Designing a minibinder against a bacterial helix-turn-helix protein

The target is a DNA-binding helix-turn-helix protein from bacteria. The site runs from its N-terminal tail across a largely helical surface, where aromatic and aliphatic side chains lie among charged ones, to a loop farther along the chain.

Target sequence: MIDFEDFLKEQLKDPDFRAEMEKLEPQYQLERAIIKARLEDGITQKDLAKRTNTTQAVISRVESGSVSPSLKTVNKIAMALGKKLKIEFV

Starting binder, 94 residues: DDKDKVRVKAKAKVPADDGDPDKEKTIEKEAEIDKSKVPEEVDFEQVDKLLPFSKNYLQIVLVRFLSLAEKAEGEFYVNTANRVFILREALKEK

Predicted structure:
């Protein structure tokens, strides 16, 4: 059985699917970065909400992709996780 | 029997095609998956690798894989169907 990531990479060879995913990639990179950093710190969404003076519901919506958070909110989250936010156009 | 056939549904939001990033459309897919053709146990190491991905991201991938499963046969079907169940387990954590 091949690894899930390898199977997904094969599907991304379809140019229409790849183009669709690339349109969403900046938001997905943000969501993934937040979730990964929180998991590495071993804290819950509720703990992160407390650090950022917001609610668990707000953190949950950001992590699920249900909302596009403001840059100010993203920076608060990054700082709460001991990270610096770096933005580049490539 | 019915126990071996599992109906799996996915629903996700993607940008509309008109170039406005604030406009979204819903994509969805439902397919019947033959559970008898995949391992009985879900590979939770693969599930854990998916936990950093957002709910909407995983739903989009699931829509794609359900579409593939409808057209798949043989080993490709088995591989695709197995990933469908891995995605479902990861989505339970969301």
């Amino acid at each position: 059985m091949i690894d899930f990531e390898d199977f997904l990479k094969e599907q991304l060879k379809d140019p229409d699917f790849r183009a669709e995913m690339e349109k969403l990639e900046p938001q997905y990179q943000l969501e993934r970065a937040i979730i990964k950093a929180r998991l590495e710190d071993g804290i819950t969404q509720k703990d992160l909400a407390k650090r950022t003076n917001t609610t668990q519901a707000v953190i949950s919506r950001v992590e699920s992709g249900s909302v596009s958070p403001s840059l100010k909110t993203v920076n608060k989250i990054a700082m709460a996780l001991g990270k610096k936010l770096k933005i580049e156009f490539v | 029997d019915d126990k071996d056939k599992v109906r799996v549904k996915a629903k996700a939001k993607v940008p509309a095609d008109d170039g406005d990033p604030d406009k979204e459309k819903t994509i969805e897919k439902e397919a019947e998956i033959d559970k008898s053709k995949v391992p009985e146990e879900v590979d939770f190491e693969q599930v854990d690798k998916l936990l950093p991905f957002s709910k909407n991201y995983l739903q989009i991938v699931l829509v794609r894989f359900l579409s593939l499963a409808e057209k798949a046969e043989g080993e490709f079907y088995v591989n695709t169907a197995n990933r469908v169940f891995i995605l479902r387990e990861a989505l339970k954590e969301k």

Every structure and outcome here is computed from modelled complexes, not measured. Edits are always to the binder, and each variant is built on the running best and compared with it, beginning with the starting design.

1. Do Gln46Arg and Ser54Phe together leave the binder holding the target better or worse? Gln46, in the binder's first helix, hydrogen-bonds to target Asp3 and the backbone of Phe4, while binder Ser54, in a loop, hydrogen-bonds to target Glu31 and rests against Ser64. Far worse, by prediction. The variant has no reliable modelled placement. Both edits put larger side chains at hydrogen-bonding positions, so either could be responsible.

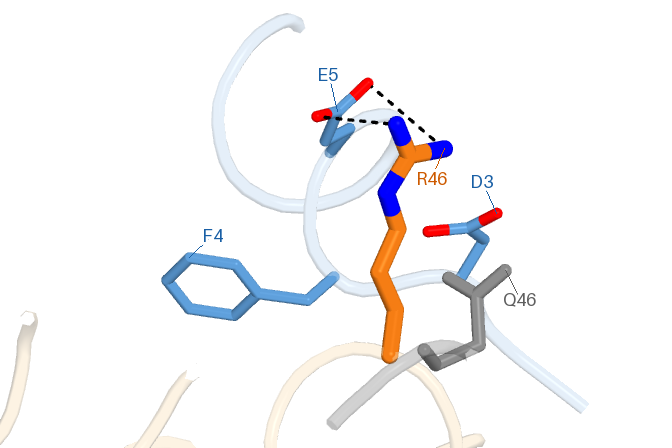
Gln46Arg beside target Asp3, Phe4 and Glu5, with the old side chain gray, the new one orange and target residues blue. These views use one predicted model apiece and draw its polar contacts as dashes; the description keeps to bonds found in a majority of the models.

2. What does Phe53Ile do to affinity? The binder's Phe53 sits in that same loop and lies against target Arg32. Predicted affinity falls sharply, and no convincing complex emerges. A flat aromatic face suits an arginine side chain, and branched isoleucine probably cannot stand in for it.

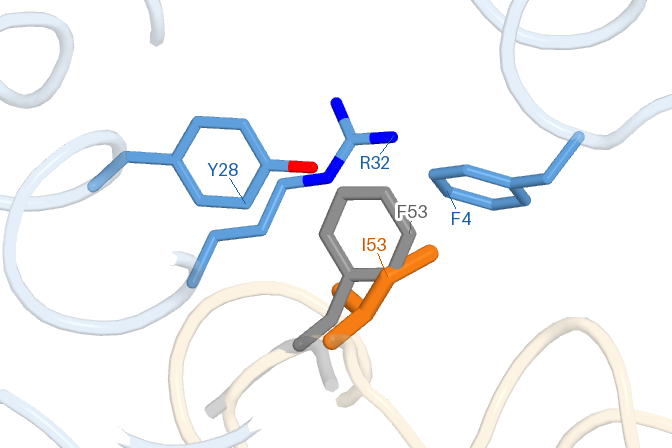
Phe53Ile with target Phe4, Tyr28 and Arg32.

3. Suppose we swap in Val61Trp and Leu68His, where the binder's second helix touches target Leu8 and Gln11, respectively. Would that be an upgrade? No, it is predicted to be a large downgrade, with the binder's position left uncertain. Tryptophan may crowd the interface, or histidine may pack less well than leucine, but we cannot separate their effects.

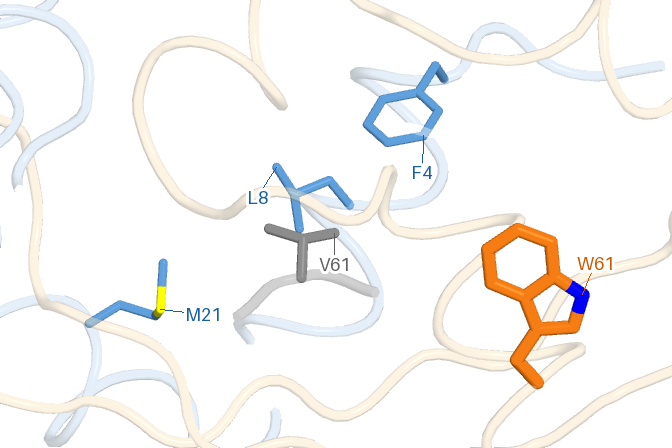
Val61Trp, overlaid on the earlier pose, with target Phe4, Leu8 and Met21.

4. Is Tyr57Ile a neutral change? Tyr57 reaches from the binder's second helix to target Met21 and Tyr28. No, it is computed to be highly detrimental, and no trustworthy arrangement remains to inspect. Isoleucine is hydrophobic, but it likely lacks the reach and breadth to cover that methionine and ring.

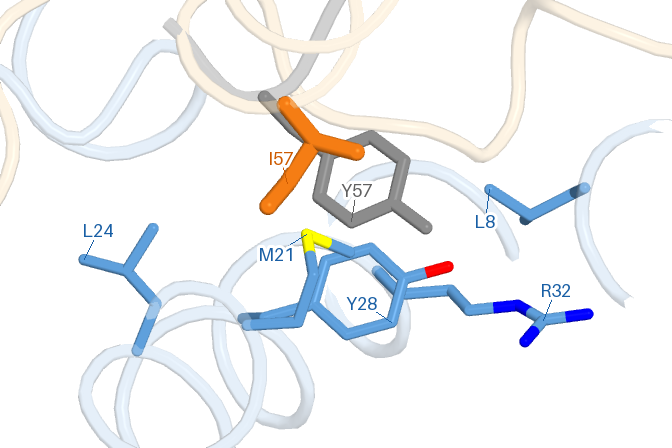
Tyr57Ile among target Leu8, Met21, Leu24, Tyr28 and Arg32.

5. Does Arg83His leave the binder's grip on the target stronger or weaker? Arg83, in the binder's third helix, contacts target Met1, Ile2, Phe4 and Phe7 and hydrogen-bonds to the Ile2 backbone. Far stronger, the prediction says, and this variant becomes the running best. Histidine keeps that bond and the phenylalanine contacts while adding a hydrogen bond to the backbone of target Phe4. Binder Pro39 and Val78 now meet target Met1, and binder Asn79 bonds to the backbone of target Ile2. A compact polar side chain seems to let the target's tail settle more snugly.

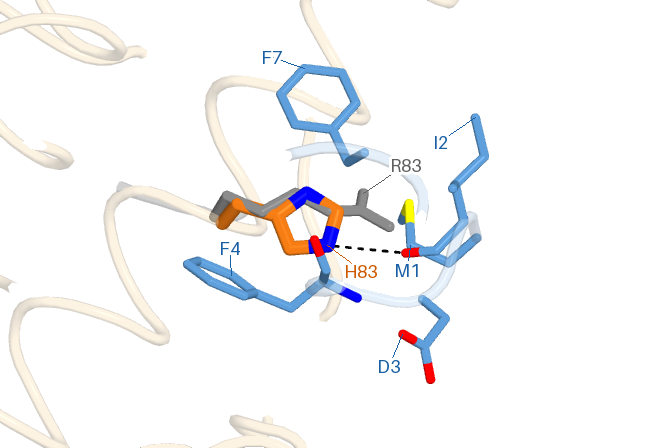
Arg83His with target Met1, Ile2, Asp3, Phe4 and Phe7.

6. How does affinity respond to His83Asn, which replaces the histidine now holding the target's N-terminal backbone and touching its Phe4 and Phe7? There is no discernible predicted effect, so histidine stays. Asparagine makes the same contacts, suggesting that compact hydrogen bonding matters more here than a ring. Target Asp3 loses its hydrogen bond with binder Gln46 and its salt bridge with binder Lys49, at no evident net cost.

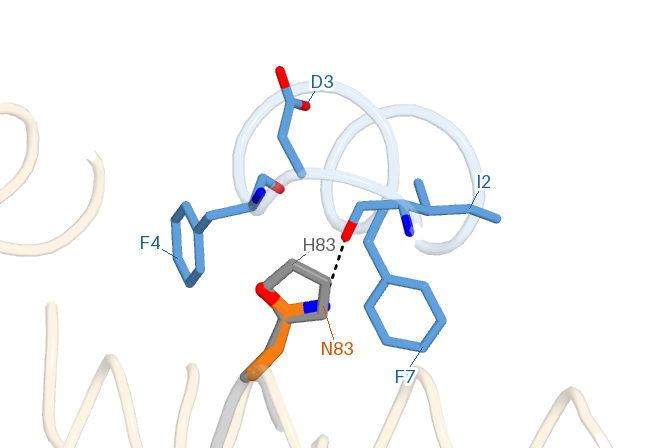
His83Asn with target Ile2, Asp3, Phe4 and Phe7.

7. Would Lys55Phe be an upgrade? Lys55 opens the binder's second helix and leans on target Ser64. No, the expected result is a severe downgrade, without a dependable bound structure. A rigid ring may suit this polar spot poorly, though lysine's modest contact does not explain so large a loss.

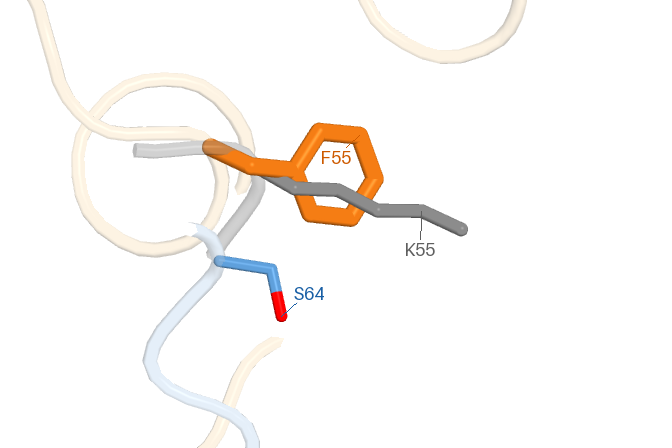
Lys55Phe beside target Ser64.

8. Is Ser54Asn neutral, given that the binder's serine hydrogen-bonds to target Glu31 and nestles against Ser64? No, it is strongly detrimental to predicted binding. Asparagine gives up those contacts and touches target Tyr28 instead, while binder Pro52 picks up target Ile35. Polarity alone is apparently insufficient; the position seems to need serine's small size and well-placed hydroxyl.

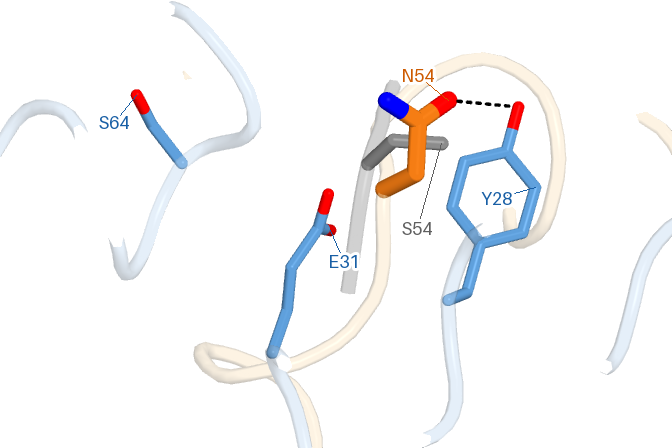
Ser54Asn, with the old binder overlaid on the new pose, near target Tyr28, Glu31 and Ser64.

9. Is binding better or worse with Ser54Met, which puts a flexible side chain in place of that same serine beside target Glu31 and Ser64? Predicted binding is far worse, and the binder finds no clear placement. Methionine is longer and has no hydroxyl to offer the glutamate, a likely explanation that also fits the asparagine and phenylalanine variants.

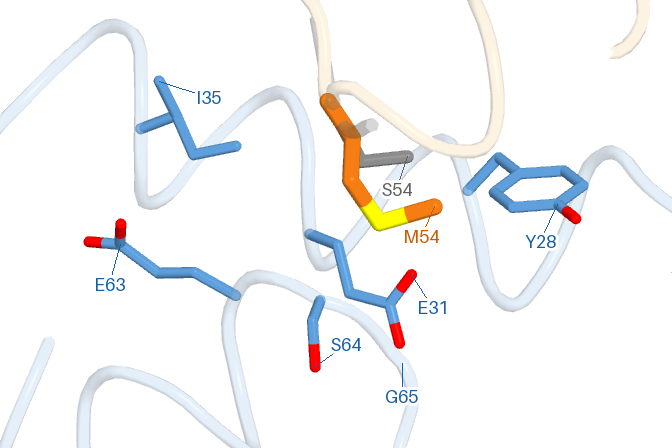
Ser54Met with target Tyr28, Glu31, Ile35 and Ser64 among its neighbours.

10. What happens to affinity with Phe65Met and Asn79Ile together? Phe65, in the binder's second helix, contacts target Phe4, Phe7, Leu8 and Gln11; Asn79, in its third, touches target Ile2 and Phe7 and bonds to the Ile2 backbone. Computed affinity decreases. Methionine retains only target Phe7, and isoleucine keeps the packing without the hydrogen bond. Binder Val78 leaves target Met1, although binder Arg64 gains a hydrogen bond to target Gln11. Thinner hydrophobic packing is a plausible cause, but either edit could contribute.

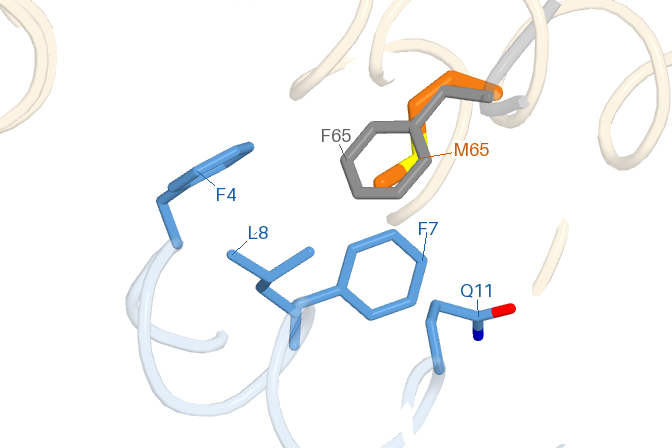
Phe65Met with target Phe4, Phe7, Leu8 and Gln11.

11. Suppose we make Arg64Val, where the binder's second helix forms a salt bridge with target Asp14 and lies against Phe17. Is that an upgrade? No, it is a steep predicted downgrade, and the modelled placement is unreliable. Short, neutral valine cannot form the salt bridge and probably falls short of the ring as well.

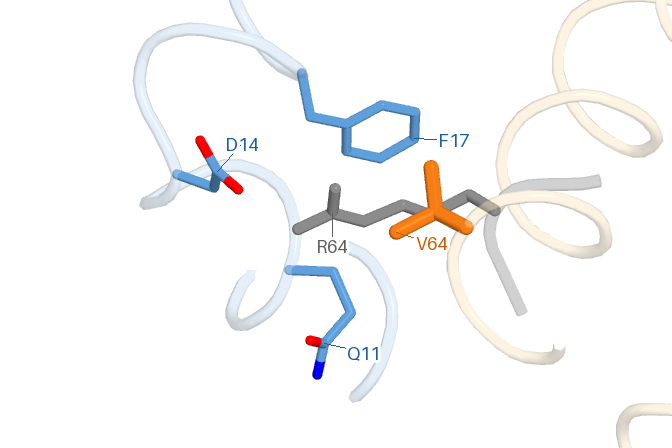
Arg64Val, overlaid on the earlier pose, with target Gln11, Asp14 and Phe17.

12. Is Phe65Ile, on its own, a neutral replacement for the binder ring that spans target Phe4, Phe7, Leu8 and Gln11? No, it is predicted to be detrimental. Like methionine, isoleucine reaches only target Phe7. Binder Val61 also loses target Leu8, and binder Phe76 and Asn79 lose target Phe7. A new salt bridge from binder Asp17 to target Lys23 and a hydrogen bond from binder Arg64 to target Gln11 do not compensate. The ring appears to support the packing around it.

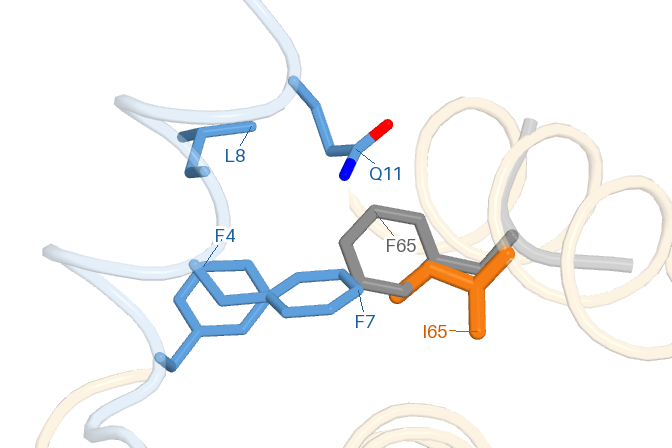
Phe65Ile with target Phe4, Phe7, Leu8 and Gln11.

13. How does Ile27Val affect affinity? Ile27, in the binder's second strand, only grazes target Glu20. Expected affinity is about the same, and the running best stands. Valine makes no lasting contact with the target, and there was presumably little to lose.

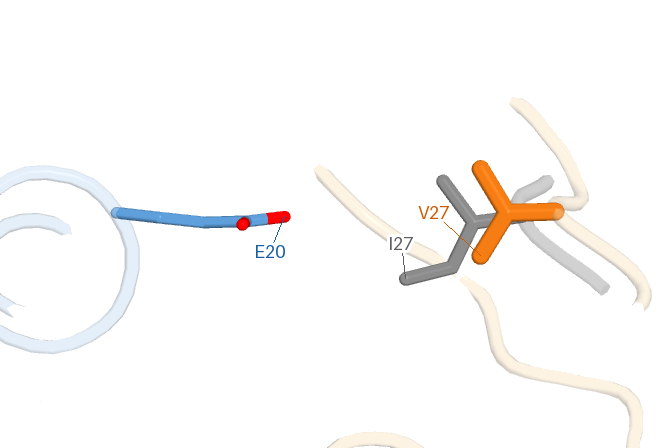
Ile27Val near target Glu20.

14. Would Asn79Asp be an upgrade, at the binder position that bonds to the backbone of target Ile2 and touches Ile2 and Phe7? No, the prediction is more of a wash, so asparagine stays. Aspartate keeps the packing but loses the hydrogen bond, while binder His83 gains packing against target Ile2. That bond looks dispensable, which hints that Phe65Met mattered more in the earlier pairing with Asn79Ile.

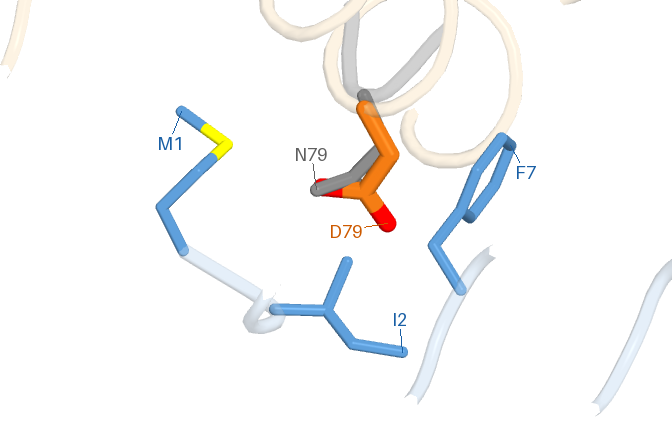
Asn79Asp with target Met1, Ile2 and Phe7.

15. Is Asp1Ser neutral for binding? The binder's first residue lies in a loop and has no persistent contact with the target. No, it is computed to be beneficial, and it joins His83 in the running best. Serine has no stable target contact either, so the contacts do not explain the gain.

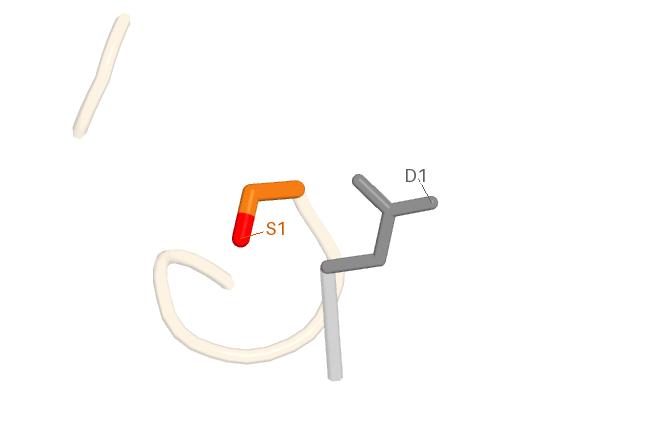
Asp1Ser, with no target residue close enough to draw.

16. Does Asn56Tyr leave the binder better or worse at holding the target? Asn56, early in the binder's second helix, shares a backbone-to-backbone hydrogen bond with target Ser64. Far worse, according to the prediction, with no credible bound arrangement. Tyrosine has the same backbone atoms, but its bulk may prevent the close approach that the bond requires.

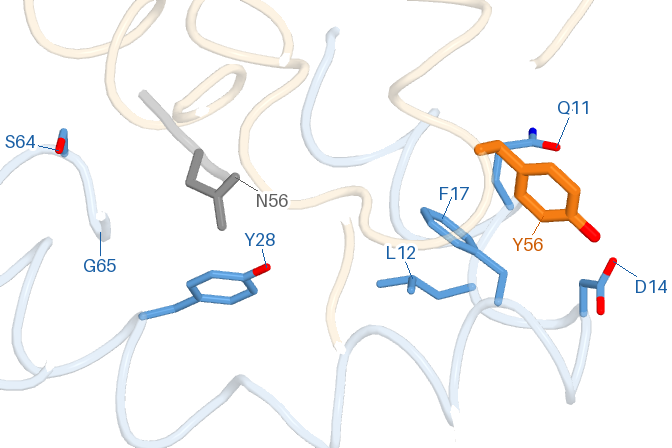
Asn56Tyr, overlaid on the earlier pose, with target residues including Tyr28, Ser64 and Gly65.

17. What do Phe53Tyr and Ile60Phe together do to affinity? The binder's loop residue Phe53 lies against target Arg32, and Ile60, in its second helix, touches target Met21. Predicted affinity increases, and both edits are carried forward. Tyrosine keeps the arginine contact and adds a hydrogen bond to target Glu5. The new phenylalanine spreads across target Phe17, Glu20, Met21, Leu24 and Tyr28. Binder Val14 also meets target Leu24, and binder Asn56 presses against target Ser64 and bonds to the Gly65 backbone. The added hydroxyl and the broader packing could each help, but neither is tested alone.

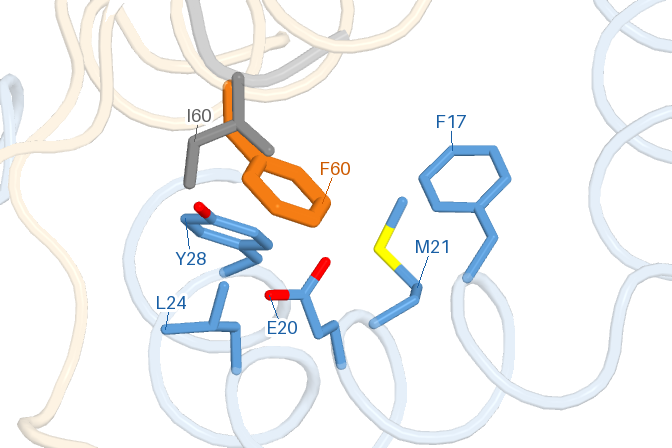
Ile60Phe with target Phe17, Glu20, Met21, Leu24 and Tyr28.

The best design overall carries Asp1Ser, Phe53Tyr, Ile60Phe and Arg83His, and is predicted to bind far better than the start.

Final sequence: SDKDKVRVKAKAKVPADDGDPDKEKTIEKEAEIDKSKVPEEVDFEQVDKLLPYSKNYLQFVLVRFLSLAEKAEGEFYVNTANHVFILREALKEK

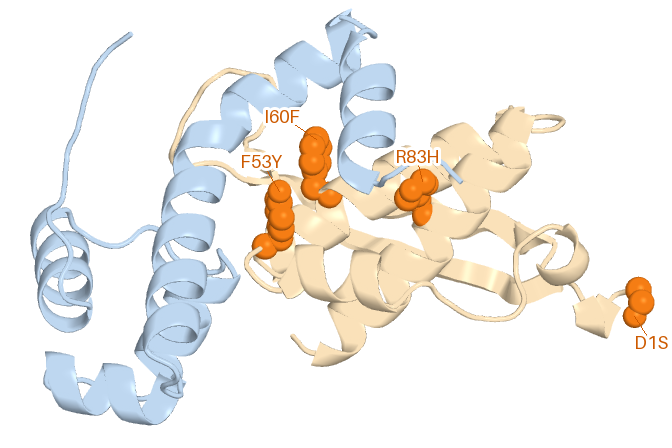
The whole final complex, with the target pale blue, the binder pale orange and side chains that differ from the start as orange spheres.

So what does this target want from a binder? At its N-terminal tail, the predictions favor a compact hydrogen-bonding side chain at binder position 83, histidine or asparagine over arginine. Across its helices, they favor aromatic rings: binder Phe65 against target Phe4, Phe7 and Leu8, binder Tyr57 against target Met21 and Tyr28, and a ring at binder position 53 against target Arg32. Binder Tyr53 and Phe60 are favored as a pair.

Around that packing, the predictions favor keeping binder Ser54 for target Glu31, binder Lys55 and Asn56 beside target Ser64, and the binder's long, positive Arg64, which pairs with target Asp14 or, in the final design, Glu20. Binder positions 27 and 79 tolerate the conservative edits tried, and serine is preferred at position 1 for no visible reason. The predictions warn against trading interface rings for aliphatic side chains, replacing Arg64 with something short and neutral, and adding bulk at binder positions 54 to 56, where the two backbones come close.